# Refining a nanobody against a molybdopterin synthase subunit

The target is the sulfur carrier subunit of molybdopterin synthase from Saprolegniaceae. The site on it combines a largely hydrophobic patch of strands and loops, an arginine-bearing flank and the C-terminal tail.

Target sequence: MVVVVKVLYFAAAREMVGRREESLELQPTNEDERVTTETLRRILCEKYPRAAQYLKDITIAINLEYVAEGDVREIAHGDEVALIPPISGG

Starting nanobody: QVQLQESGGGLVQPGGSLRLSCAASGFISKYDEYSWVRQAPGEGREWVSSILTHFGAPWYADSVKGRFTIARDNVKNTLYLLMDSLKSDDTAVYYCAKSDPYSESLDYDYWGQGTQVTVSS

Predicted complex (target, then binder):
Amino acid sequence: MVVVVKVLYFAAAREMVGRREESLELQPTNEDERVTTETLRRILCEKYPRAAQYLKDITIAINLEYVAEGDVREIAHGDEVALIPPISGG
Amino acid sequence: QVQLQESGGGLVQPGGSLRLSCAASGFISKYDEYSWVRQAPGEGREWVSSILTHFGAPWYADSVKGRFTIARDNVKNTLYLLMDSLKSDDTAVYYCAKSDPYSESLDYDYWGQGTQVTVSS
Repeated sequence: MVVVVKVLYFAAAREMVGRREESLELQPTNEDERVTTETLRRILCEKYPRAAQYLKDITIAINLEYVAEGDVREIAHGDEVALIPPISGG
Repeated sequence: QVQLQESGGGLVQPGGSLRLSCAASGFISKYDEYSWVRQAPGEGREWVSSILTHFGAPWYADSVKGRFTIARDNVKNTLYLLMDSLKSDDTAVYYCAKSDPYSESLDYDYWGQGTQVTVSS
């Protein structure tokens, strides 16, 4: 099954990527067929290698809900995924 | 239509404080991002601070970290910039701006008229 998500880029992430948003097709890695936040991070880092060190650990939210640091969440077709850079005070 | 109106600017001595306000109407996106941008005489626009309103996630330029605080009052639909420890380099017209996350443009989609902040001894 093909999973397509809308990725939203905020603050420094928007500046580094050069876009506010895009539709991104997430291809399963192998026969696992599961698409997760790790799949998304890999594809983003491959697509934007100059930003990879920034994007690999960036905070994400799926459908307005933060994904806790270190968590791996399944991503469904039609999800909206926000890339939210570290806050300045942290 | 989104409308933005800034207020709260003025003349202040170095080390002083000001609170800027931006009255906003027409909020329509759950991923709205609001920004303060300033422009000193004869210079380009400089990003100061942003907030992603649903998440309450603030960002600041290095030049203002620890001195400025961005906040939003959801009840009044008002964006604030609390400015402490003001320096002469902070002298500028301060604009409130809004980005539509679904827009293809990287420019801010909506701007206020600006409010003058002058820091002089």

All structures and binding outcomes here come from computation, not experiment. Residues are numbered sequentially along each chain, not by an antibody scheme, and belong to the nanobody unless assigned to the target.

At the start, the nanobody's CDR1 and CDR2 loops cover the hydrophobic patch, CDR2 also follows the tail, and CDR3 gathers around the target's Arg20. Each round mutates the best design so far.

## The strand face and the tail

Round 1 puts phenylalanine in place of Tyr102 in CDR3, and the variant is predicted to be a poorer binder. Tyrosine rests against the target's Leu8 and hydrogen-bonds to the target's Glu80. Phenylalanine lacks the hydroxyl for that bond, a plausible cause, although the variant cannot be placed reliably on the target. Tyr102 stays.

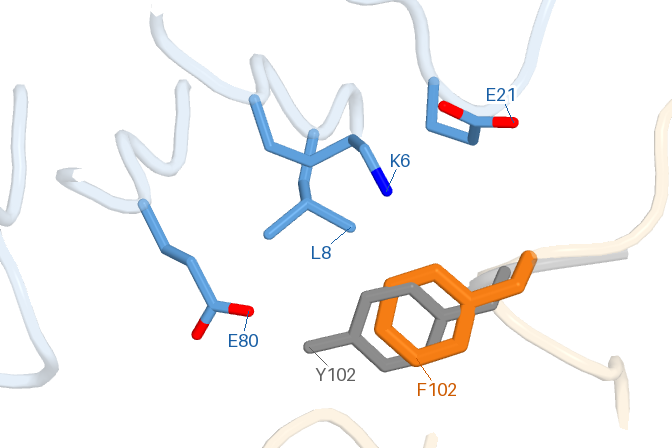
Phenylalanine (new, orange) in place of Tyr102 (old, gray), with the target's Lys6, Leu8, Glu21 and Glu80 in blue. Dashes in these pictures mark polar contacts in a single prediction; the text counts only contacts that most of the models share.

With valine in place of Trp59 in CDR2, round 2 gives a complex expected to form less readily. Tryptophan lies against the target's Ala11, Ile84, Pro85 and Ile87 and hydrogen-bonds to the tail's backbone. No dependable binding arrangement emerges for valine, which is probably too small to span this surface. Trp59 is kept.

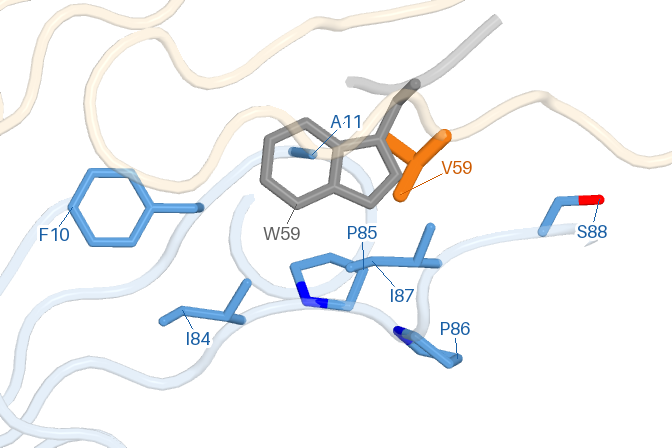
Valine in place of Trp59, near the target's Ala11 and Ile84 through Ser88.

Think of round 3, threonine in place of Pro58 in CDR2, as a predicted upgrade to binding. Threonine keeps the backbone hydrogen bond with the target's Ser88 but gives up proline's contact with the target's Ile87. Elsewhere, Tyr31 switches its hydrogen bond from the target's Leu64 backbone to the target's Glu80, and Pro101 leaves the target's Phe10. Removing proline's rigid ring may let the interface settle differently. Thr58 is carried forward.

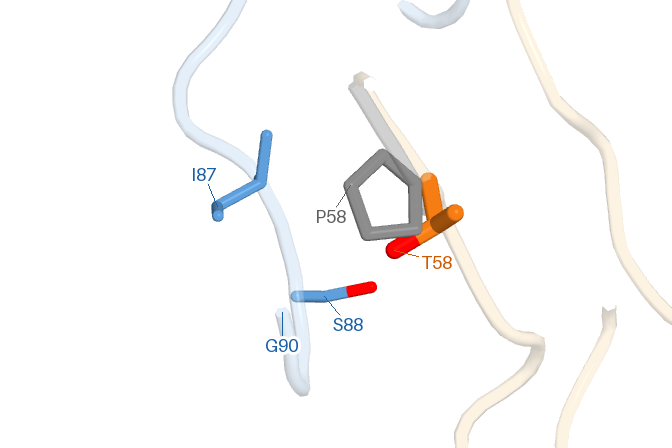
Threonine in place of Pro58, beside the target's Ile87, Ser88 and Gly90.

## The arginine flank and the hydrophobic patch

In round 4, the variant with tyrosine in place of Ser99 in CDR3 is modelled to engage the target more strongly than the best design so far. Serine hydrogen-bonds to the target's Arg20, whereas tyrosine lies against both the target's Arg14 and Arg20. Asp100 also gains a backbone hydrogen bond to the latter. Aromatic rings suit arginine's flat charged group and long stem, which may explain the gain. Tyr99 is adopted.

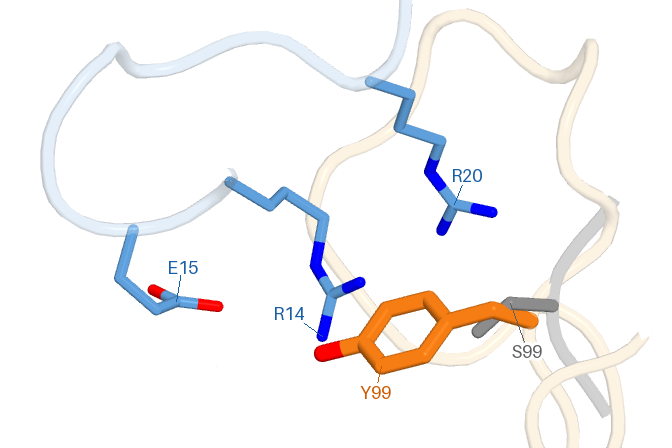
Tyrosine in place of Ser99, with the target's Arg14, Glu15 and Arg20.

Round 5 pairs isoleucine in place of Ala57 in CDR2 with tyrosine in place of Leu106 in CDR3. The computed verdict: sharply affinity-reducing. Isoleucine presses on the target's Ile84 and Ile87, which alanine only brushes. Tyrosine, however, loses leucine's hold on the target's Arg14, Gly18 and Arg19 and merely grazes the target's Arg20. That loss may outweigh the added packing, but neither mutation is tested alone. Both are dropped.

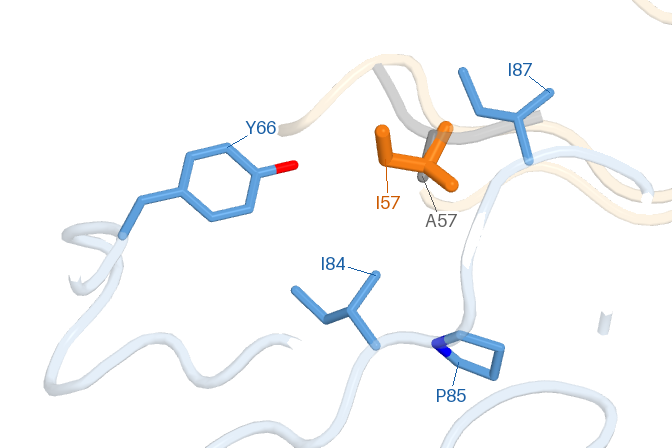
Isoleucine in place of Ala57, near the target's Tyr66, Ile84, Pro85 and Ile87.

The round 6 variant, with leucine in place of His54 in CDR2 and tryptophan in place of Asp100 in CDR3, is predicted to be a weaker binder. Histidine touches the target's Leu64, while leucine finds no lasting partner. Tryptophan preserves the backbone bond to the target's Arg20 but adds no contact and removes a negative charge. Either change could be responsible, and neither is kept.

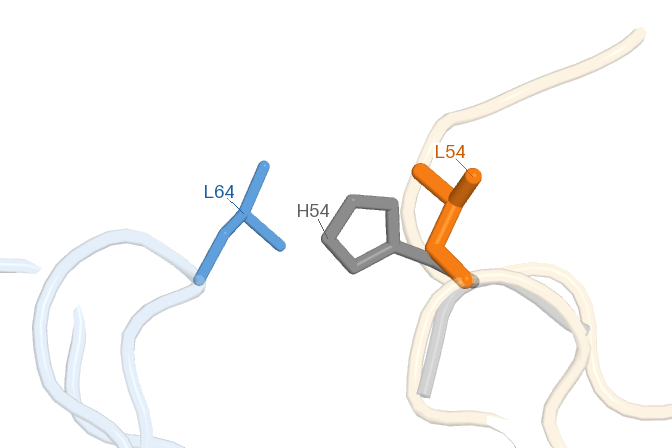
Leucine in place of His54, with the target's Leu64.

With tryptophan in place of Glu33 in CDR1, the round 7 complex is expected to form far less readily. Glutamate makes a salt bridge with the target's Arg14. A bulky, neutral ring cannot replace that pairing and may crowd the interface, though the variant's position is too uncertain to read contacts from. Glu33 remains.

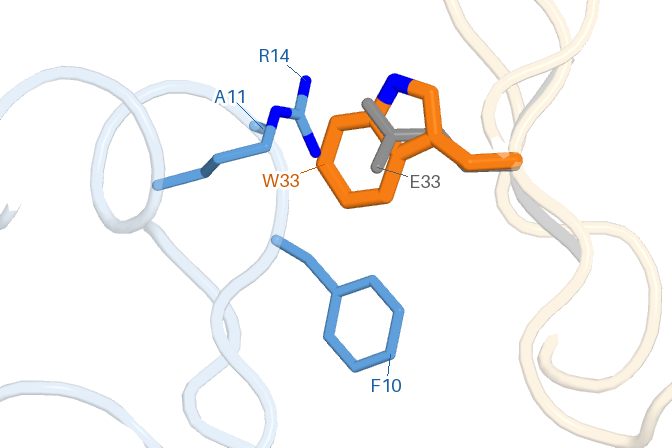
Tryptophan in place of Glu33, overlaid on the earlier design's pose, with the target's Phe10, Ala11 and Arg14.

Think of round 8, asparagine in place of Tyr31 in CDR1 plus glutamine in place of Tyr99 in CDR3, as a predicted downgrade. Asparagine retains contact with the target's Leu8 and Phe10 and the hydrogen bond to the target's Glu80, but loses packing against the target's Leu64 and Glu80. Glutamine trades packing against the target's Arg14 for a hydrogen bond. Together, the amides seem unable to replace the broad rings, so both tyrosines stay.

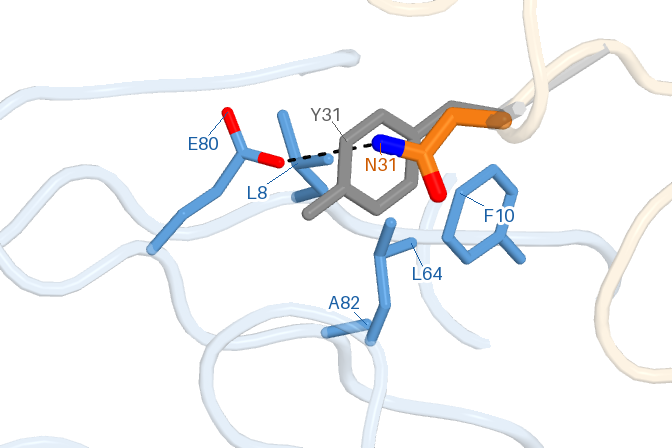
Asparagine in place of Tyr31, among the target's Leu8, Phe10, Leu64, Glu80 and Ala82.

## Along CDR2 and CDR3

In round 9, the variant with tyrosine in place of His54 in CDR2 and glycine in place of Ser103 in CDR3 is modelled to engage the target more strongly. Tyrosine maintains histidine's contact with the target's Leu64. Where serine only skims the target's Arg20, glycine makes a backbone hydrogen bond to the target's Glu21, which Tyr102 now touches too. Glycine's flexibility may help the loop fit, but the credit belongs to the pair. Both are carried forward.

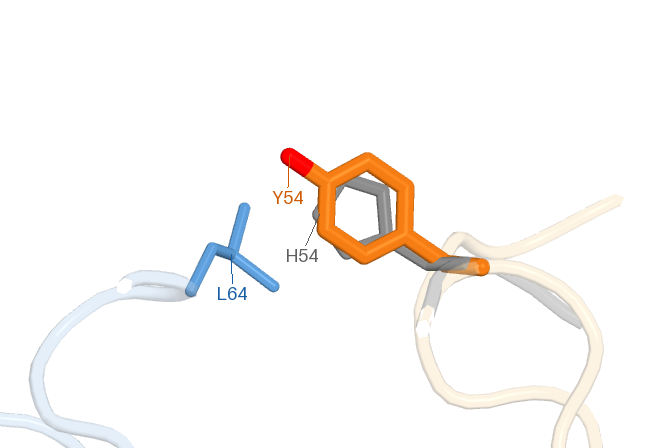
Tyrosine in place of His54, with the target's Leu64.

Round 10 puts proline in place of Thr58 and serine in place of Gly103, restoring two starting residues. The prediction: strongly affinity-reducing. Proline regains the target's Ile87 and serine leans on the target's Arg20, but positions 102 and 103 both lose the target's Glu21. This fits the idea that these loops benefit from backbone freedom, without showing which matters more. Thr58 and Gly103 stay.

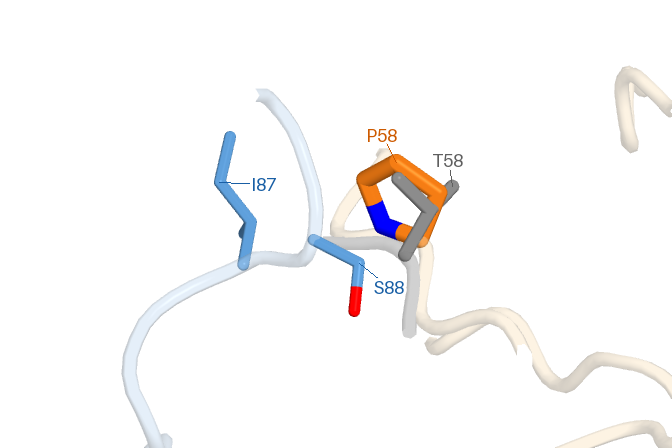
Proline in place of Thr58, beside the target's Ile87 and Ser88.

The round 11 variant, with glycine in place of Asp107 in CDR3, behaves as a poorer binder in the prediction. The backbone bond to the target's Arg20 survives, but Tyr102 loses touch with the target's Glu21. Aspartate may help shape the loop or supply useful charge near the arginines, and it is retained.

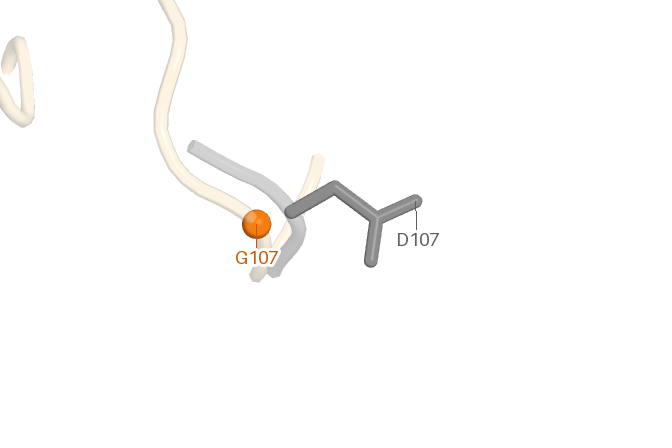
Glycine in place of Asp107, with no target residue close enough to be drawn.

With tyrosine in place of Phe55 in CDR2, the round 12 complex is expected to form less readily. Both rings sit against the target's Ala61, Leu64, Tyr66 and Ile84, and tyrosine also reaches the target's Ala82. The contacts do not explain the decline, though burying a hydroxyl in hydrophobic surroundings could be costly. Phe55 stays.

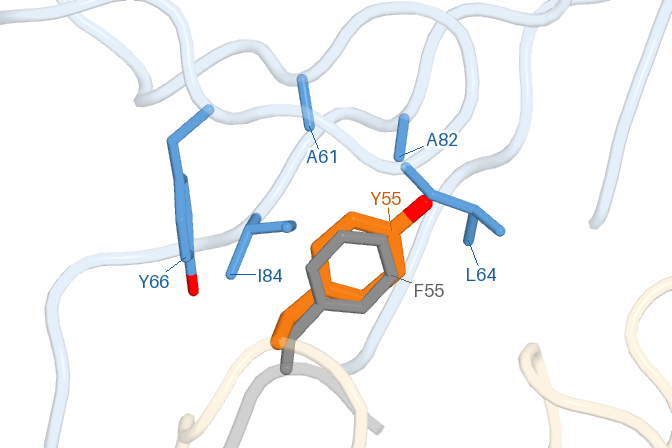
Tyrosine in place of Phe55, among the target's Ala61, Leu64, Tyr66, Ala82 and Ile84.

Think of round 13, glycine in place of Ser105 and proline in place of Tyr108, both in CDR3, as a computed upgrade to binding. Position 105 keeps its backbone bond to the target's Arg20, and position 108 has no consistent target contact before or after. The effect therefore looks indirect, perhaps through loop shape. Glu104 gains a backbone bond to the target's Arg20, Tyr99 hydrogen-bonds to the target's Arg14, and Phe55 reaches the target's Ala82. Meanwhile, Tyr99 and Leu106 release the target's Arg20 and Arg19, respectively. Both mutations are adopted.

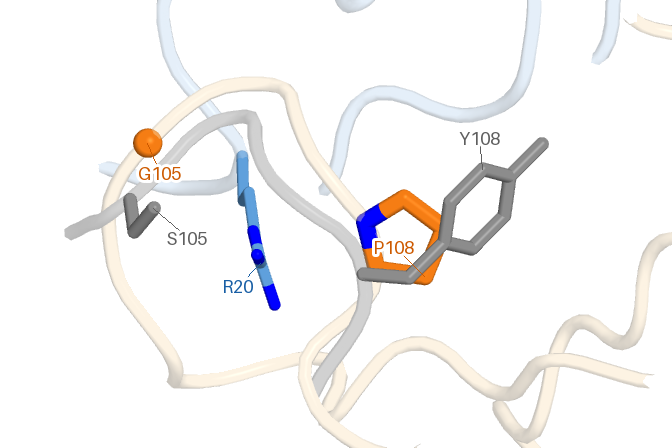
Glycine in place of Ser105 and proline in place of Tyr108, with the target's Arg20.

In round 14, the variant with glutamate in place of Tyr102 and tryptophan in place of Gly103 is modelled to engage the target less strongly. Glutamate loses tyrosine's packing against the target's Leu8 and Glu21 and its bond to the target's Glu80, and those acidic neighbors may repel it. Tryptophan makes a backbone bond to the target's Arg20, which glycine by now only brushes, but this apparently does not compensate. The pair is discarded.

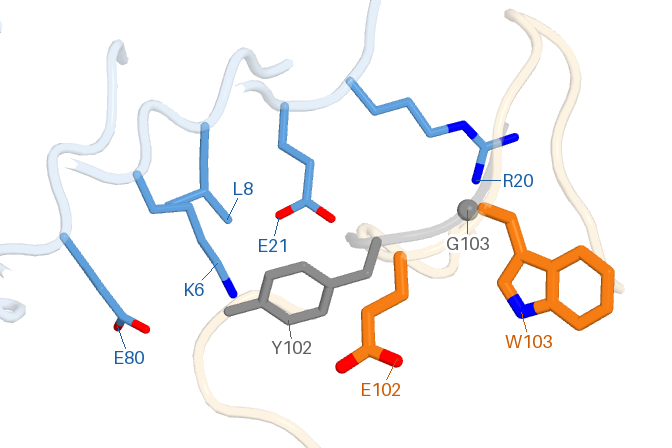
Glutamate in place of Tyr102 and tryptophan in place of Gly103, with the target's Leu8, Arg20, Glu21 and Glu80.

## Around the target's Phe10 and the arginines

Round 15 combines tryptophan in place of Leu52 in CDR2 with serine in place of Asp109 in CDR3. The computed verdict: affinity-reducing. Tryptophan keeps leucine's contacts with the target's Phe10 and Ile84 and adds the target's Leu64 and Ala82. Yet Phe55 loses the target's Ala61 and Ala82 and its backbone bond to the target's Tyr66, suggesting crowding. Serine also reduces a salt bridge with the target's Arg20 to a hydrogen bond. The effects cannot be separated, and neither mutation is kept.

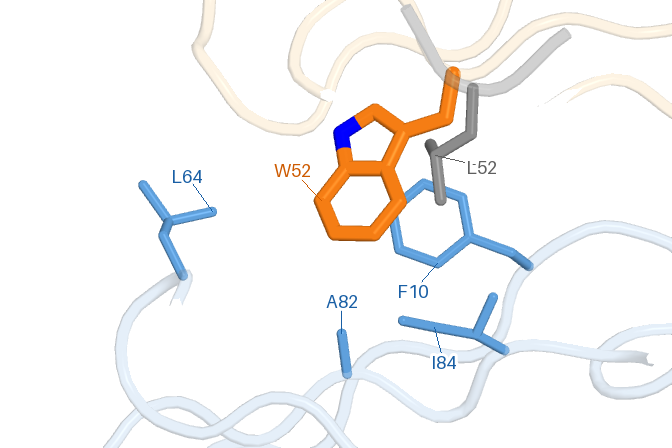
Tryptophan in place of Leu52, with the target's Phe10, Leu64, Ala82 and Ile84.

The round 16 variant, with aspartate in place of Tyr99, is predicted to be a much weaker binder. Aspartate forms salt bridges with the target's Arg14 and Arg20, but tyrosine's packing against the former disappears, and Phe55 loses the target's Ala82. The bridges may not repay the cost of stripping water from the charges and losing the ring. Tyr99 remains.

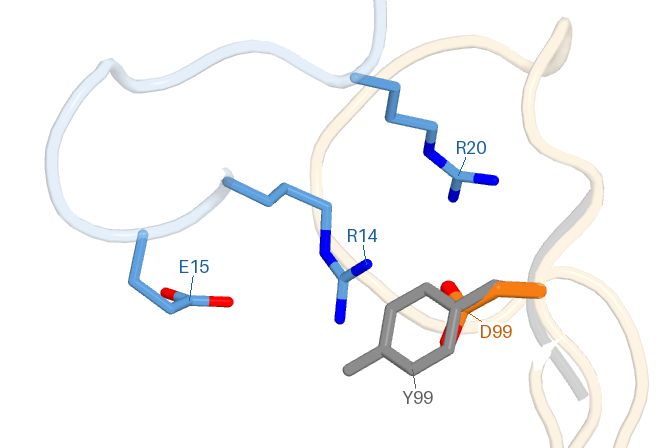
Aspartate in place of Tyr99, with the target's Arg14, Glu15 and Arg20.

With isoleucine in place of Leu52, the round 17 complex is expected to form less readily. Isoleucine still meets the target's Phe10 but misses the target's Ile84, while Tyr31 and Tyr102 lose packing against the target's Glu80 and Glu21, respectively. Branching closer to the backbone probably fits this space less well. Leu52 is kept.

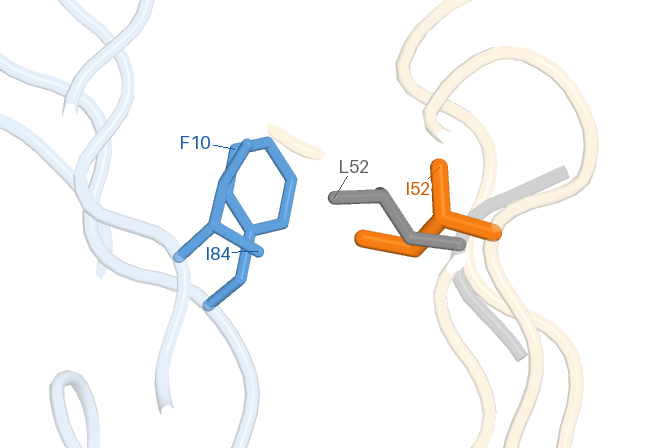
Isoleucine in place of Leu52, with the target's Phe10 and Ile84.

## The whole interface

The best design overall comes from round 13. It carries Tyr54, Thr58, Tyr99, Gly103, Gly105 and Pro108, and is predicted to bind far better than the start.

Final nanobody: QVQLQESGGGLVQPGGSLRLSCAASGFISKYDEYSWVRQAPGEGREWVSSILTYFGATWYADSVKGRFTIARDNVKNTLYLLMDSLKSDDTAVYYCAKYDPYGEGLDPDYWGQGTQVTVSS

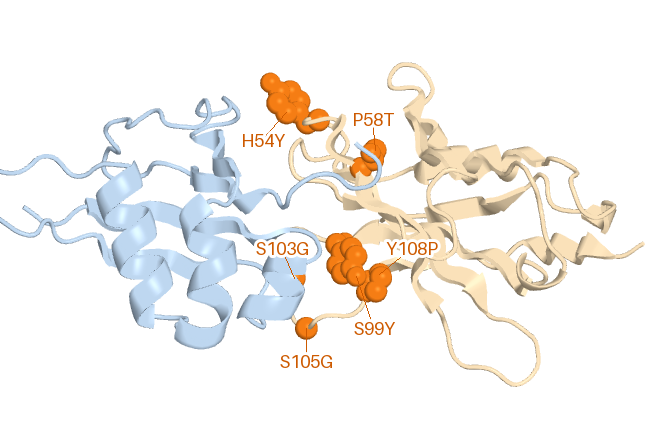
The final complex, with the target pale blue, the nanobody pale orange and side chains that differ from the start as orange spheres.

Over the target's hydrophobic patch and tail, the predictions favor closely fitting aromatic and nonpolar side chains: Tyr31, Leu52, Phe55 and Trp59. They prefer threonine to proline at 58, and a tyrosine at 102 whose hydroxyl can reach the target's Glu80.

Around the target's Arg14 and Arg20, they favor acidic Glu33 and Asp107 together with a tyrosine ring at 99. Support for Leu106, Asp109, Tyr54 and the possibly loop-shaping Gly103, Gly105 and Pro108 comes only from paired mutations.

The predictions argue against shrinking Trp59, reshaping Leu52, adding a hydroxyl to Phe55, putting a bulky neutral residue at 33, or trading the ring at 99 for a negative charge, even when such a change creates new contacts.